Interviewer: The target is a heavy-metal-associated domain-containing protein from Mucilaginibacter.

Its sequence, possibly a single domain: MAASKTILFKTSMKCAGCVASVTPGLDALKEVRSWKADVSGAEKTLTVDAEETAIPIVVAVLEKVGFKAERIS

The starting antibody Fv, numbered sequentially along each chain: VH: QVQLQQSGAEVKKPGESLKISCEASGYDLTFLDIGWVRQMPGKGLEWMGIIDPGTSETRYSPPFQGQVTITADRSITTAYLEWSSLKASDTAMYYCARSGMALGGGYFDPWGQGTLVTVSS VL: DIQMTQSPDSLAVSLGERATINCESSQTLVSSLSDNNLLAWYQQKPGQPPKLLISWADDLESGVPDRFSGSGSGTSFTLTISSLQAEDVAVYYCQQYHSSPPTFGQGTRLEIK

A model of the two together, with the target as the first chain:
């Protein structure tokens, strides 16, 4: 069984409305066990519990609706 | 990882119809938005239009509206570009490319290898 | 439509020297959703399809040498090659993806001096 990883992304999501817009796409990803966005601070982040193979797919979900995502851990 | 494979070069006469293809393959693919780009000999890149194969929704650049038809077949992950009646001015290289953003947006990566269409009498 | 104008149309640079290509848009490319600049740069070598170099104005695509960089904001953008190599001979295009239809600059031909 492959171990899940905690993957941290820096994102360009500015607010809760941005998070709402990506929520359906992220929730649909079977490769992602859980996720949490934090847009309250200066750095806007997305934390994802998933296999590393999910990284391009998570980036694609955010980009589809117009947000940049970059892995930082 | 995503690869786009286009159909082979075509030599046609004015007035003939033509349908060229762009097949997507690769790791863990969901069929993605496919755009078509024209490059006339010695010229730059022109965005022609795009299709969301999940919804079959299309959008065309105004010069190409009504001049070509973009379609897709989800069952074989293939997009098509079609002319009902070719003109000599349609002589060009035609690229397909994946767009990651909602219809009509996005940068293109990857690109197909191109299909050269030559139309001459 | 957003018009994209590159300068110069062609340019010759000595091996190992800096090459600079400019791209100007008729409207801002800053996204109201994300504050990012929605601009890409492509390289096209003879007989090949375009290759993505840079997205989001300054984000270097994986596998692209770090001598390539993008900068600029709003309506004015620059592609820089810090130390020109022989394999960098190509035509370079900017492309906006801020508004439909996406549009390309006319291209800049880069040659060895």
């Amino acid at each position: 069984m492959a171990a899940s990883k905690t993957i941290l992304f820096k994102t360009s999501m500015k607010c809760a409305g941005c998070v709402a817009s990506v929520t359906p796409g992220l929730d649909a990803l079977k490769e992602v066990r859980s996720w949490k966005a934090d847009v309250s601070g200066a750095e806007k982040t997305l934390t994802v519990d998933a296999e590393e193979t999910a990284i391009p797919i998570v980036v694609a979900v955010l980009e589809k609706v117009g947000f940049k995502a970059e892995r930082i851990s | 990882q995503v690869q786009l494979q286009q159909s082979g070069a075509e030599v046609k006469k004015p007035g003939e119809s033509l349908k060229i293809s762009c097949e997507a393959s690769g790791y863990d693919l969901t069929f993605l938005d496919i755009g078509w780009v024209r490059q006339m000999p010695g010229k730059g890149l022109e965005w022609m239009g795009i299709i969301d194969p999940g919804t079959s929704e299309t959008r065309y650049s105004p010069p190409f509206q009504g001049q070509v038809t973009i379609t897709a077949d989800r069952s074989i992950t293939t997009a098509y570009l079609e002319w009902s009646s070719l003109k000599a001015s349609d002589t060009a290289m035609y690229y397909c490319a994946r767009s990651g953003m909602a219809l009509g947006g996005g940068y293109f990566d990857p690109w197909g290898q191109g299909t050269l269409v030559t139309v001459s009498s | 439509d957003i018009q994209m104008t590159q300068s110069p149309d062609s340019l010759a640079v000595s091996l190992g020297e800096r090459a600079t290509i400019n791209c100007e848009s008729s409207q801002t490319l800053v996204s109201s959703l994300s504050d990012n600049n929605l601009l890409a740069w492509y390289q096209q070598k003879p007989g090949q399809p375009p290759k993505l170099l840079i997205s989001w104005a300054d984000d270097l695509e994986s596998g692209v040498p770090d001598r390539f960089s993008g900068s600029g904001s709003g309506t004015s953008f620059t592609l820089t090659i810090s130390s020109l190599q022989a394999e960098d001979v190509a035509v370079y295009y900017c492309q906006q993806y801020h508004s439909s239809p996406p549009t390309f600059g006319q291209g800049t031909r880069l040659e060895i001096k």

Where is the site?

Designer: It spans the target's helical residues Ile57, Ala60, Val61, Glu63, Lys64 and Val65, loop residues Ser12, Lys14, Gly66, Phe67 and Lys68, and nearby Cys18 and Glu70. All structures and binding effects here are computed, not measured.

Interviewer: Each step is compared with the reference, the best design so far. Is the substitution light N36D worth making?

Designer: Probably, yes. A gain in binding is predicted, and it becomes the reference. Aspartate keeps asparagine's hydrogen bond to target Ser12, and its charge may suit this lysine-rich surface. Elsewhere, heavy Phe31 settles against target Val61 and Lys64, while light Ser32 loses a backbone hydrogen bond to target Lys14.

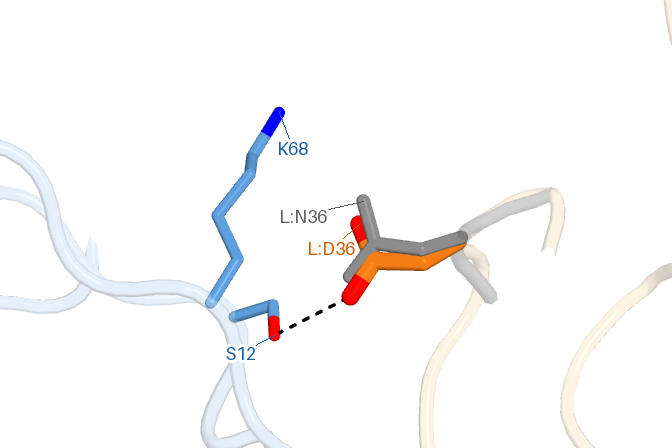
Light N36D, with the old side chain gray, the new one orange, and target Ser12 and Lys68 blue. Throughout, dashed lines are the polar contacts of just the one model drawn; some don't hold up in repeat predictions, and the text doesn't count them.

Interviewer: In which direction does light D36H+W56D push binding?

Designer: Sharply downward, by prediction. Light Asp36 bonds to target Ser12, and light Trp56 lies across target Glu63, Phe67 and Lys68. The variant cannot be placed reliably. Trading a broad ring for a small acid beside a glutamate seems costly, but the histidine may share the blame.

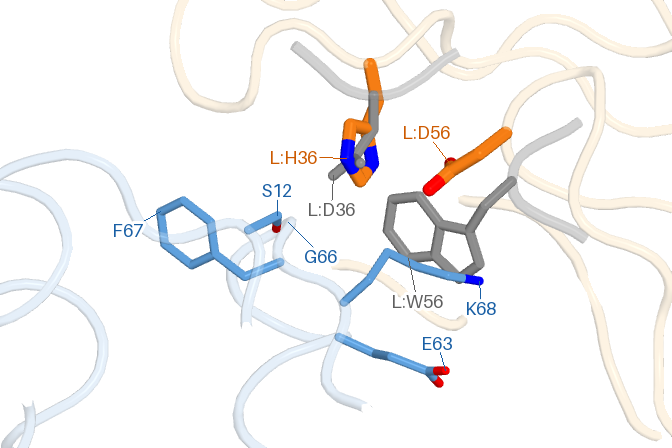
Light D36H+W56D with target Ser12, Glu63, Phe67 and Lys68.

Interviewer: Is the light S32R variant a stronger binder?

Designer: No, it is expected to bind about as well, so the reference stays. The serine only grazes target Lys14, and arginine finds no lasting partner.

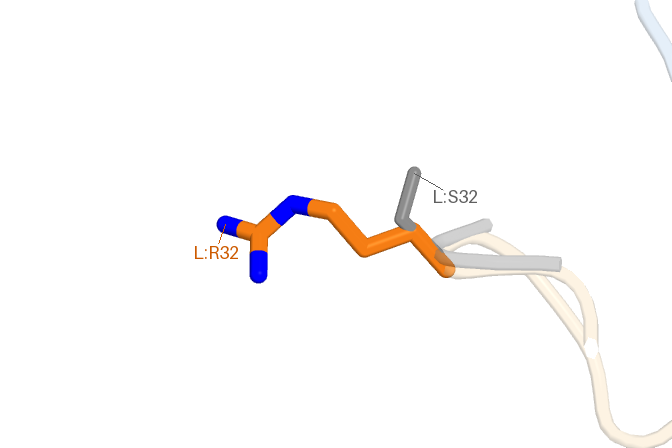
Light S32R, with no target residue close enough to draw.

Interviewer: Is binding diminished with heavy L32F + light L33Q?

Designer: No, it is predicted to be enhanced, and both are kept. Heavy Leu32 has no stable target contact, whereas phenylalanine reaches target Ala60. Neighbouring heavy Phe31 trades packing against target Lys64 for target Leu29 and Ile57. Light Gln33 rests against target Phe67, as the leucine does. Better coverage of the nonpolar patch may explain the gain, though neither substitution is tested alone.

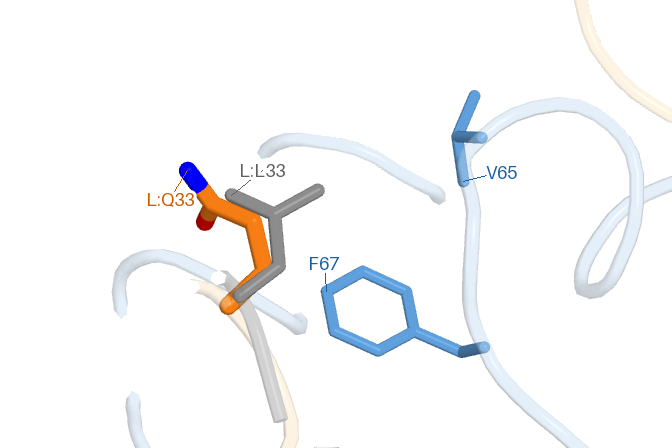
Light L33Q with target Val65 and Phe67.

Interviewer: What about heavy F32Y+Y107N + light Q33L? Worth it?

Designer: Probably not; binding is predicted to fall steeply, and no dependable pose emerges. In the reference, heavy Phe32 meets target Ala60, heavy Tyr107 both packs against and hydrogen-bonds to target Glu63, and light Gln33 meets target Phe67. Earlier designs accommodate light Leu33, so suspicion falls on the heavy chain: a hydroxyl added near a nonpolar patch, or a lost tyrosine ring.

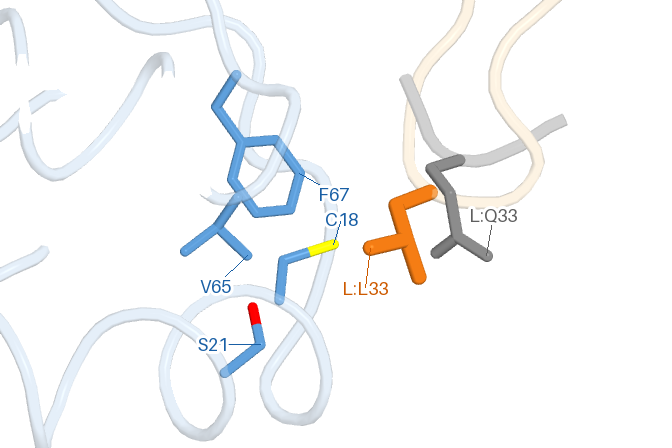
Light Q33L with target Cys18, Ser21, Val65 and Phe67.

Interviewer: Which way does heavy L29F + light P102V move binding?

Designer: Upward in the prediction, making this the reference. Neither position holds a target contact before or after, so the effect is presumably indirect, perhaps through loop shape. Heavy Phe31 leaves target Leu29 and gains packing and a backbone hydrogen bond with target Lys64. Light Trp56 adds a hydrogen bond to target Glu63, while heavy Asp33 loses its salt bridge to target Lys64.

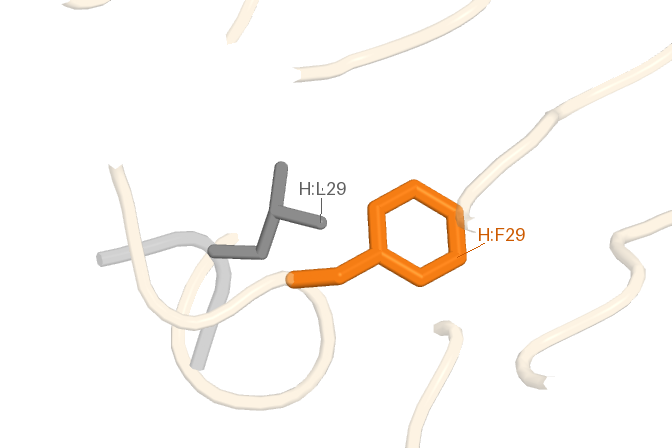
Heavy L29F, with no target residue near enough to show.

Interviewer: Does heavy M101W + light D59E make a stronger binder?

Designer: No, a weaker one is predicted. Heavy Met101 only brushes the target, while tryptophan packs against target Gly66. Light Glu59 keeps the aspartate's packing against target Lys68 and adds a salt bridge to it, as does light Asp36. The glutamate also lies near target Glu70, where repulsion is possible, but the contacts don't clearly explain the loss.

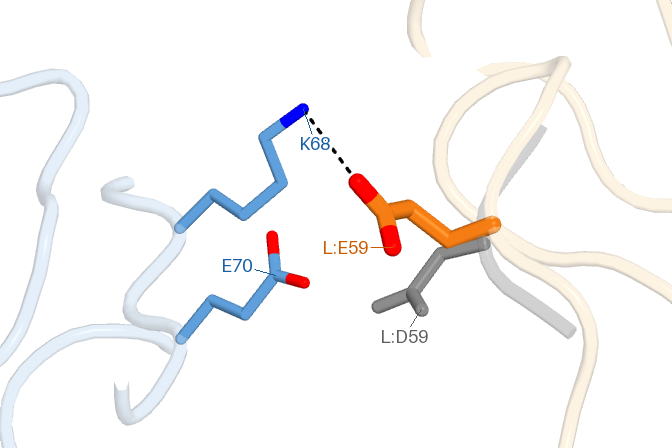
Light D59E with target Lys68 and Glu70.

Interviewer: Does light Q33I+D36Q diminish binding?

Designer: Yes, greatly, as modelled. Light Ile33 still meets target Phe67, but light Gln36 lies against target Ser12 and Lys68 without the aspartate's hydrogen bond. The pose shifts, and light Ser34 loses its packing against target Ser12. This loop may poorly accommodate the longer, neutral glutamine, the branched isoleucine, or both.

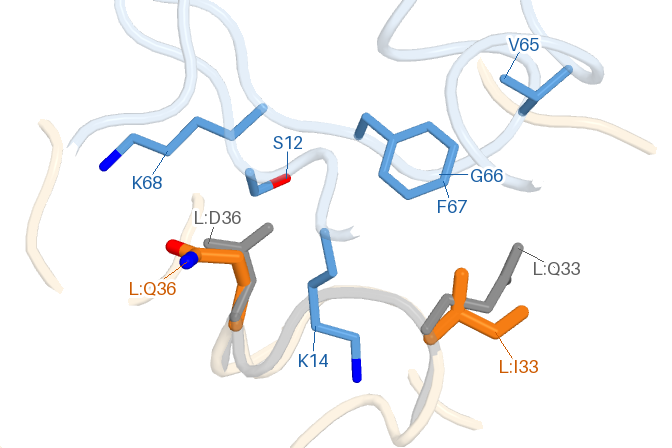
Light Q33I+D36Q with target Ser12, Lys14, Phe67 and Lys68.

Interviewer: Is heavy T30L worthwhile?

Designer: Not for binding; little change is expected, and threonine stays. It merely skims target Lys64, and leucine makes no lasting contact, so little seems to be at stake.

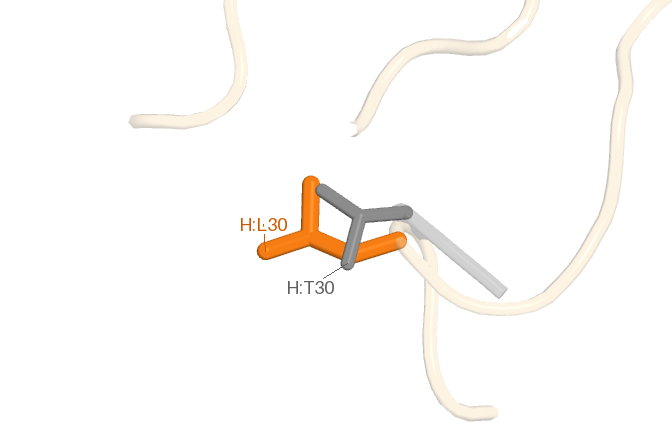
Heavy T30L, with no target residue within drawing range.

Interviewer: Where does heavy T30Q + light Q33Y send binding?

Designer: Far downward, the prediction says. Heavy Gln30 loses the threonine's faint contact, and light Tyr33 still meets target Phe67. However, light Ser34 comes off that ring, heavy Phe31 stops packing against target Lys64, and light Trp56 loses its hydrogen bond to target Glu63. The heavy Asp33 salt bridge returns without rescuing it. Since heavy position 30 tolerates leucine, the bulky tyrosine is the likelier cause, though unproven.

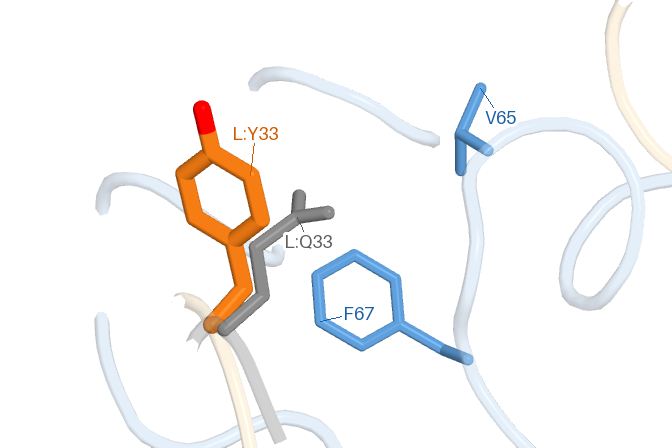
Light Q33Y with target Val65 and Phe67.

Interviewer: Is the heavy G100F variant stronger?

Designer: No, it is predicted to be much weaker. Glycine and phenylalanine both make only glancing contact with target Glu63 and Lys64, so contacts don't explain it. The loop may need glycine's small size or backbone freedom.

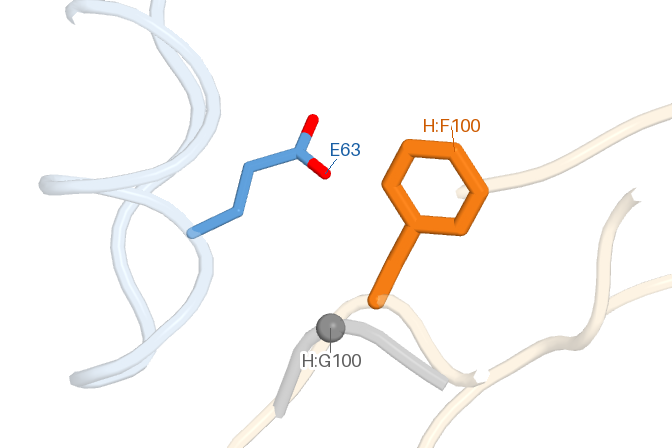
Heavy G100F with target Glu63.

Interviewer: Is binding reduced with heavy L103R+G104T + light E61A?

Designer: No, computed binding improves, and all three enter the reference. None of these positions steadily touches the target, before or after. Heavy Gly100, however, gains a backbone-to-backbone hydrogen bond with target Lys64. The nearby heavy substitutions may reshape that loop, but their effect can't be separated from removing the light chain's acid.

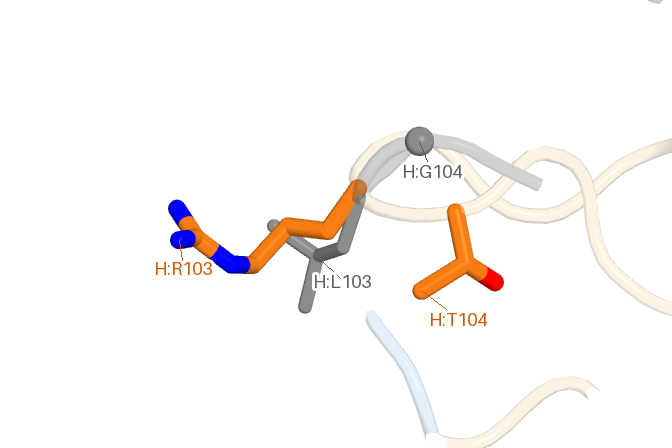
Heavy L103R+G104T, with no target residue close enough to appear.

Interviewer: Would light S34R+D36A be worth it?

Designer: Probably not; a large drop is predicted, with no trustworthy pose. Light Ser34 fits against target Ser12 and Phe67, and light Asp36 hydrogen-bonds to that same serine. Alanine's side chain cannot make this bond, and arginine may bring unwelcome bulk and positive charge near the target's lysines.

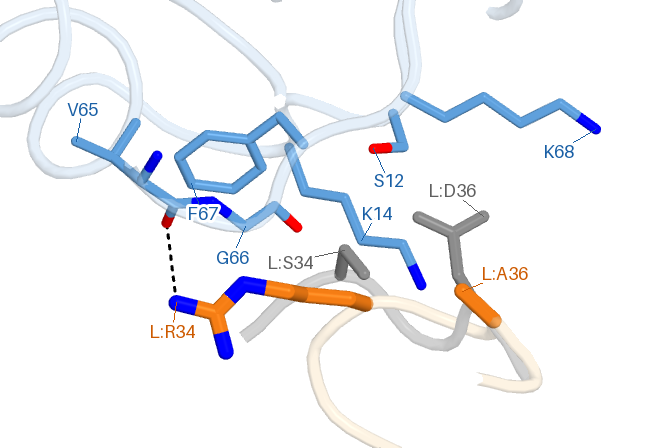
Light S34R+D36A with target Ser12, Lys14, Phe67 and Lys68.

Interviewer: In which direction does heavy F32E+G100D push binding?

Designer: Steeply downward, by prediction. Heavy Phe32 covers target Ala60, and heavy Gly100 bonds to the backbone of target Lys64. The variant's placement is too uncertain to read contacts from, but one acid facing a nonpolar patch and another near target Glu63 are both plausible penalties.

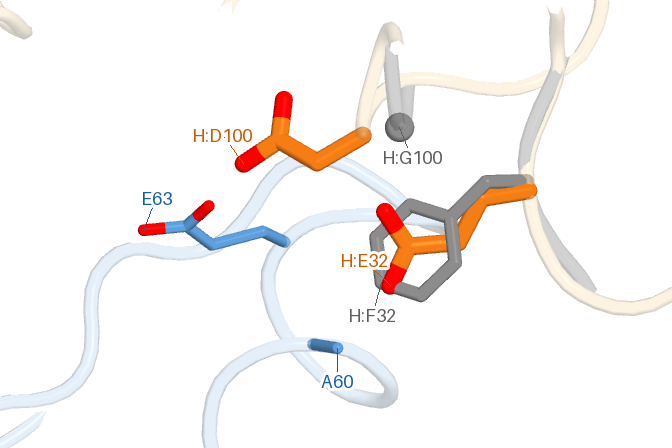
Heavy F32E+G100D laid onto the reference pose, with target Ala60 and Glu63.

Interviewer: Does heavy G100R+M101F+A102P bind more strongly?

Designer: No, it is modelled as weaker. Heavy Arg100 forms a salt bridge with target Glu63, heavy Phe101 covers target Gly66 as methionine does, and heavy Pro102 leans on target Lys64. But the backbone hydrogen bonds from heavy Gly100 and Ala102 to that lysine disappear, as does the salt bridge from light Asp58 to target Lys68. Proline has no backbone NH to donate, and the lost bonds may outweigh the new contacts.

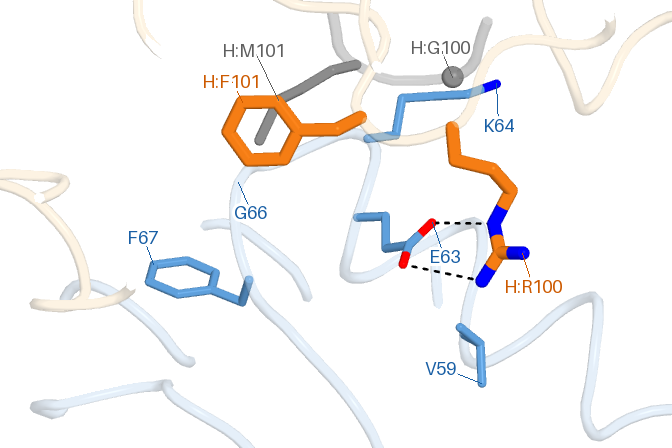
Heavy G100R+M101F with target Glu63, Lys64 and Gly66.

Interviewer: Is binding diminished with heavy F31L + light W56F+D59N?

Designer: Yes, severely in the prediction, and no reliable pose results. Heavy Phe31 spans target Ile57, Ala60, Val61 and Lys64, and leucine offers less surface. Phenylalanine lacks the ring NH that lets light Trp56 bond to target Glu63. Light Asp59 sits against target Lys68 and near target Glu70, so neutralizing it could cut either way. The three effects can't be separated.

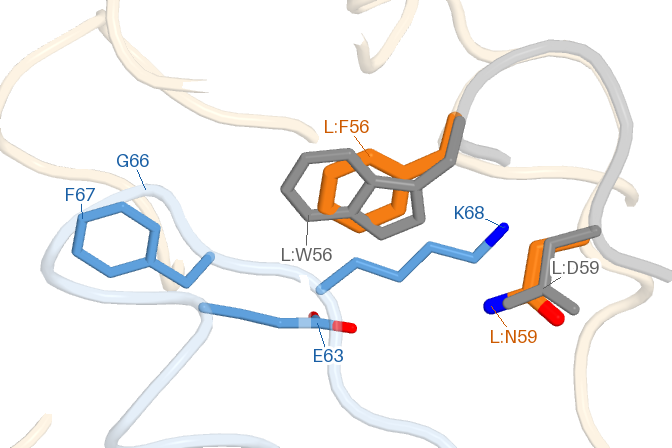
Light W56F+D59N with target Glu63, Phe67 and Lys68.

Interviewer: Which design comes out best overall?

Designer: The one carrying heavy L29F+L32F+L103R+G104T and light L33Q+N36D+E61A+P102V. It is predicted to bind far better than the start, with a confidently modelled interface.

Its sequence: VH: QVQLQQSGAEVKKPGESLKISCEASGYDFTFFDIGWVRQMPGKGLEWMGIIDPGTSETRYSPPFQGQVTITADRSITTAYLEWSSLKASDTAMYYCARSGMARTGGYFDPWGQGTLVTVSS VL: DIQMTQSPDSLAVSLGERATINCESSQTLVSSQSDDNLLAWYQQKPGQPPKLLISWADDLASGVPDRFSGSGSGTSFTLTISSLQAEDVAVYYCQQYHSSPVTFGQGTRLEIK

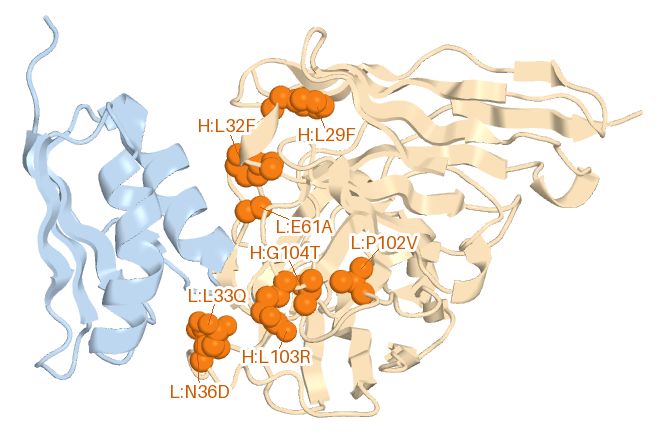
The final complex, target pale blue and binder pale orange, with side chains that differ from the start as orange spheres.

Interviewer: What does this target want from a binder?

Designer: The predictions favor aromatic rings along the target's helix: heavy Phe31 and Phe32 on the nonpolar patch around target Ala60, and heavy Tyr107 and light Trp56 packing and hydrogen-bonding at target Glu63. They favor small residues at heavy Gly100 and Ala102, whose backbones pair with that of target Lys64, with heavy Met101 over target Gly66.

Around target Phe67, they favor compact light Ser34 and light Gln33, which in the final design also bonds to the backbone of target Val65. Short acids suit the polar loops: light Asp35 at target Lys14, light Asp36 at target Ser12, and light Asp58 and Asp59 at target Lys68.

They disfavor replacing heavy Gly100 and, on evidence from combined substitutions only, shrinking the interface rings, making heavy position 32 more polar, crowding light positions 33 and 34, or giving up light Asp36. An extra salt bridge does not guarantee better predicted binding, while substitutions outside the contact surface can improve it.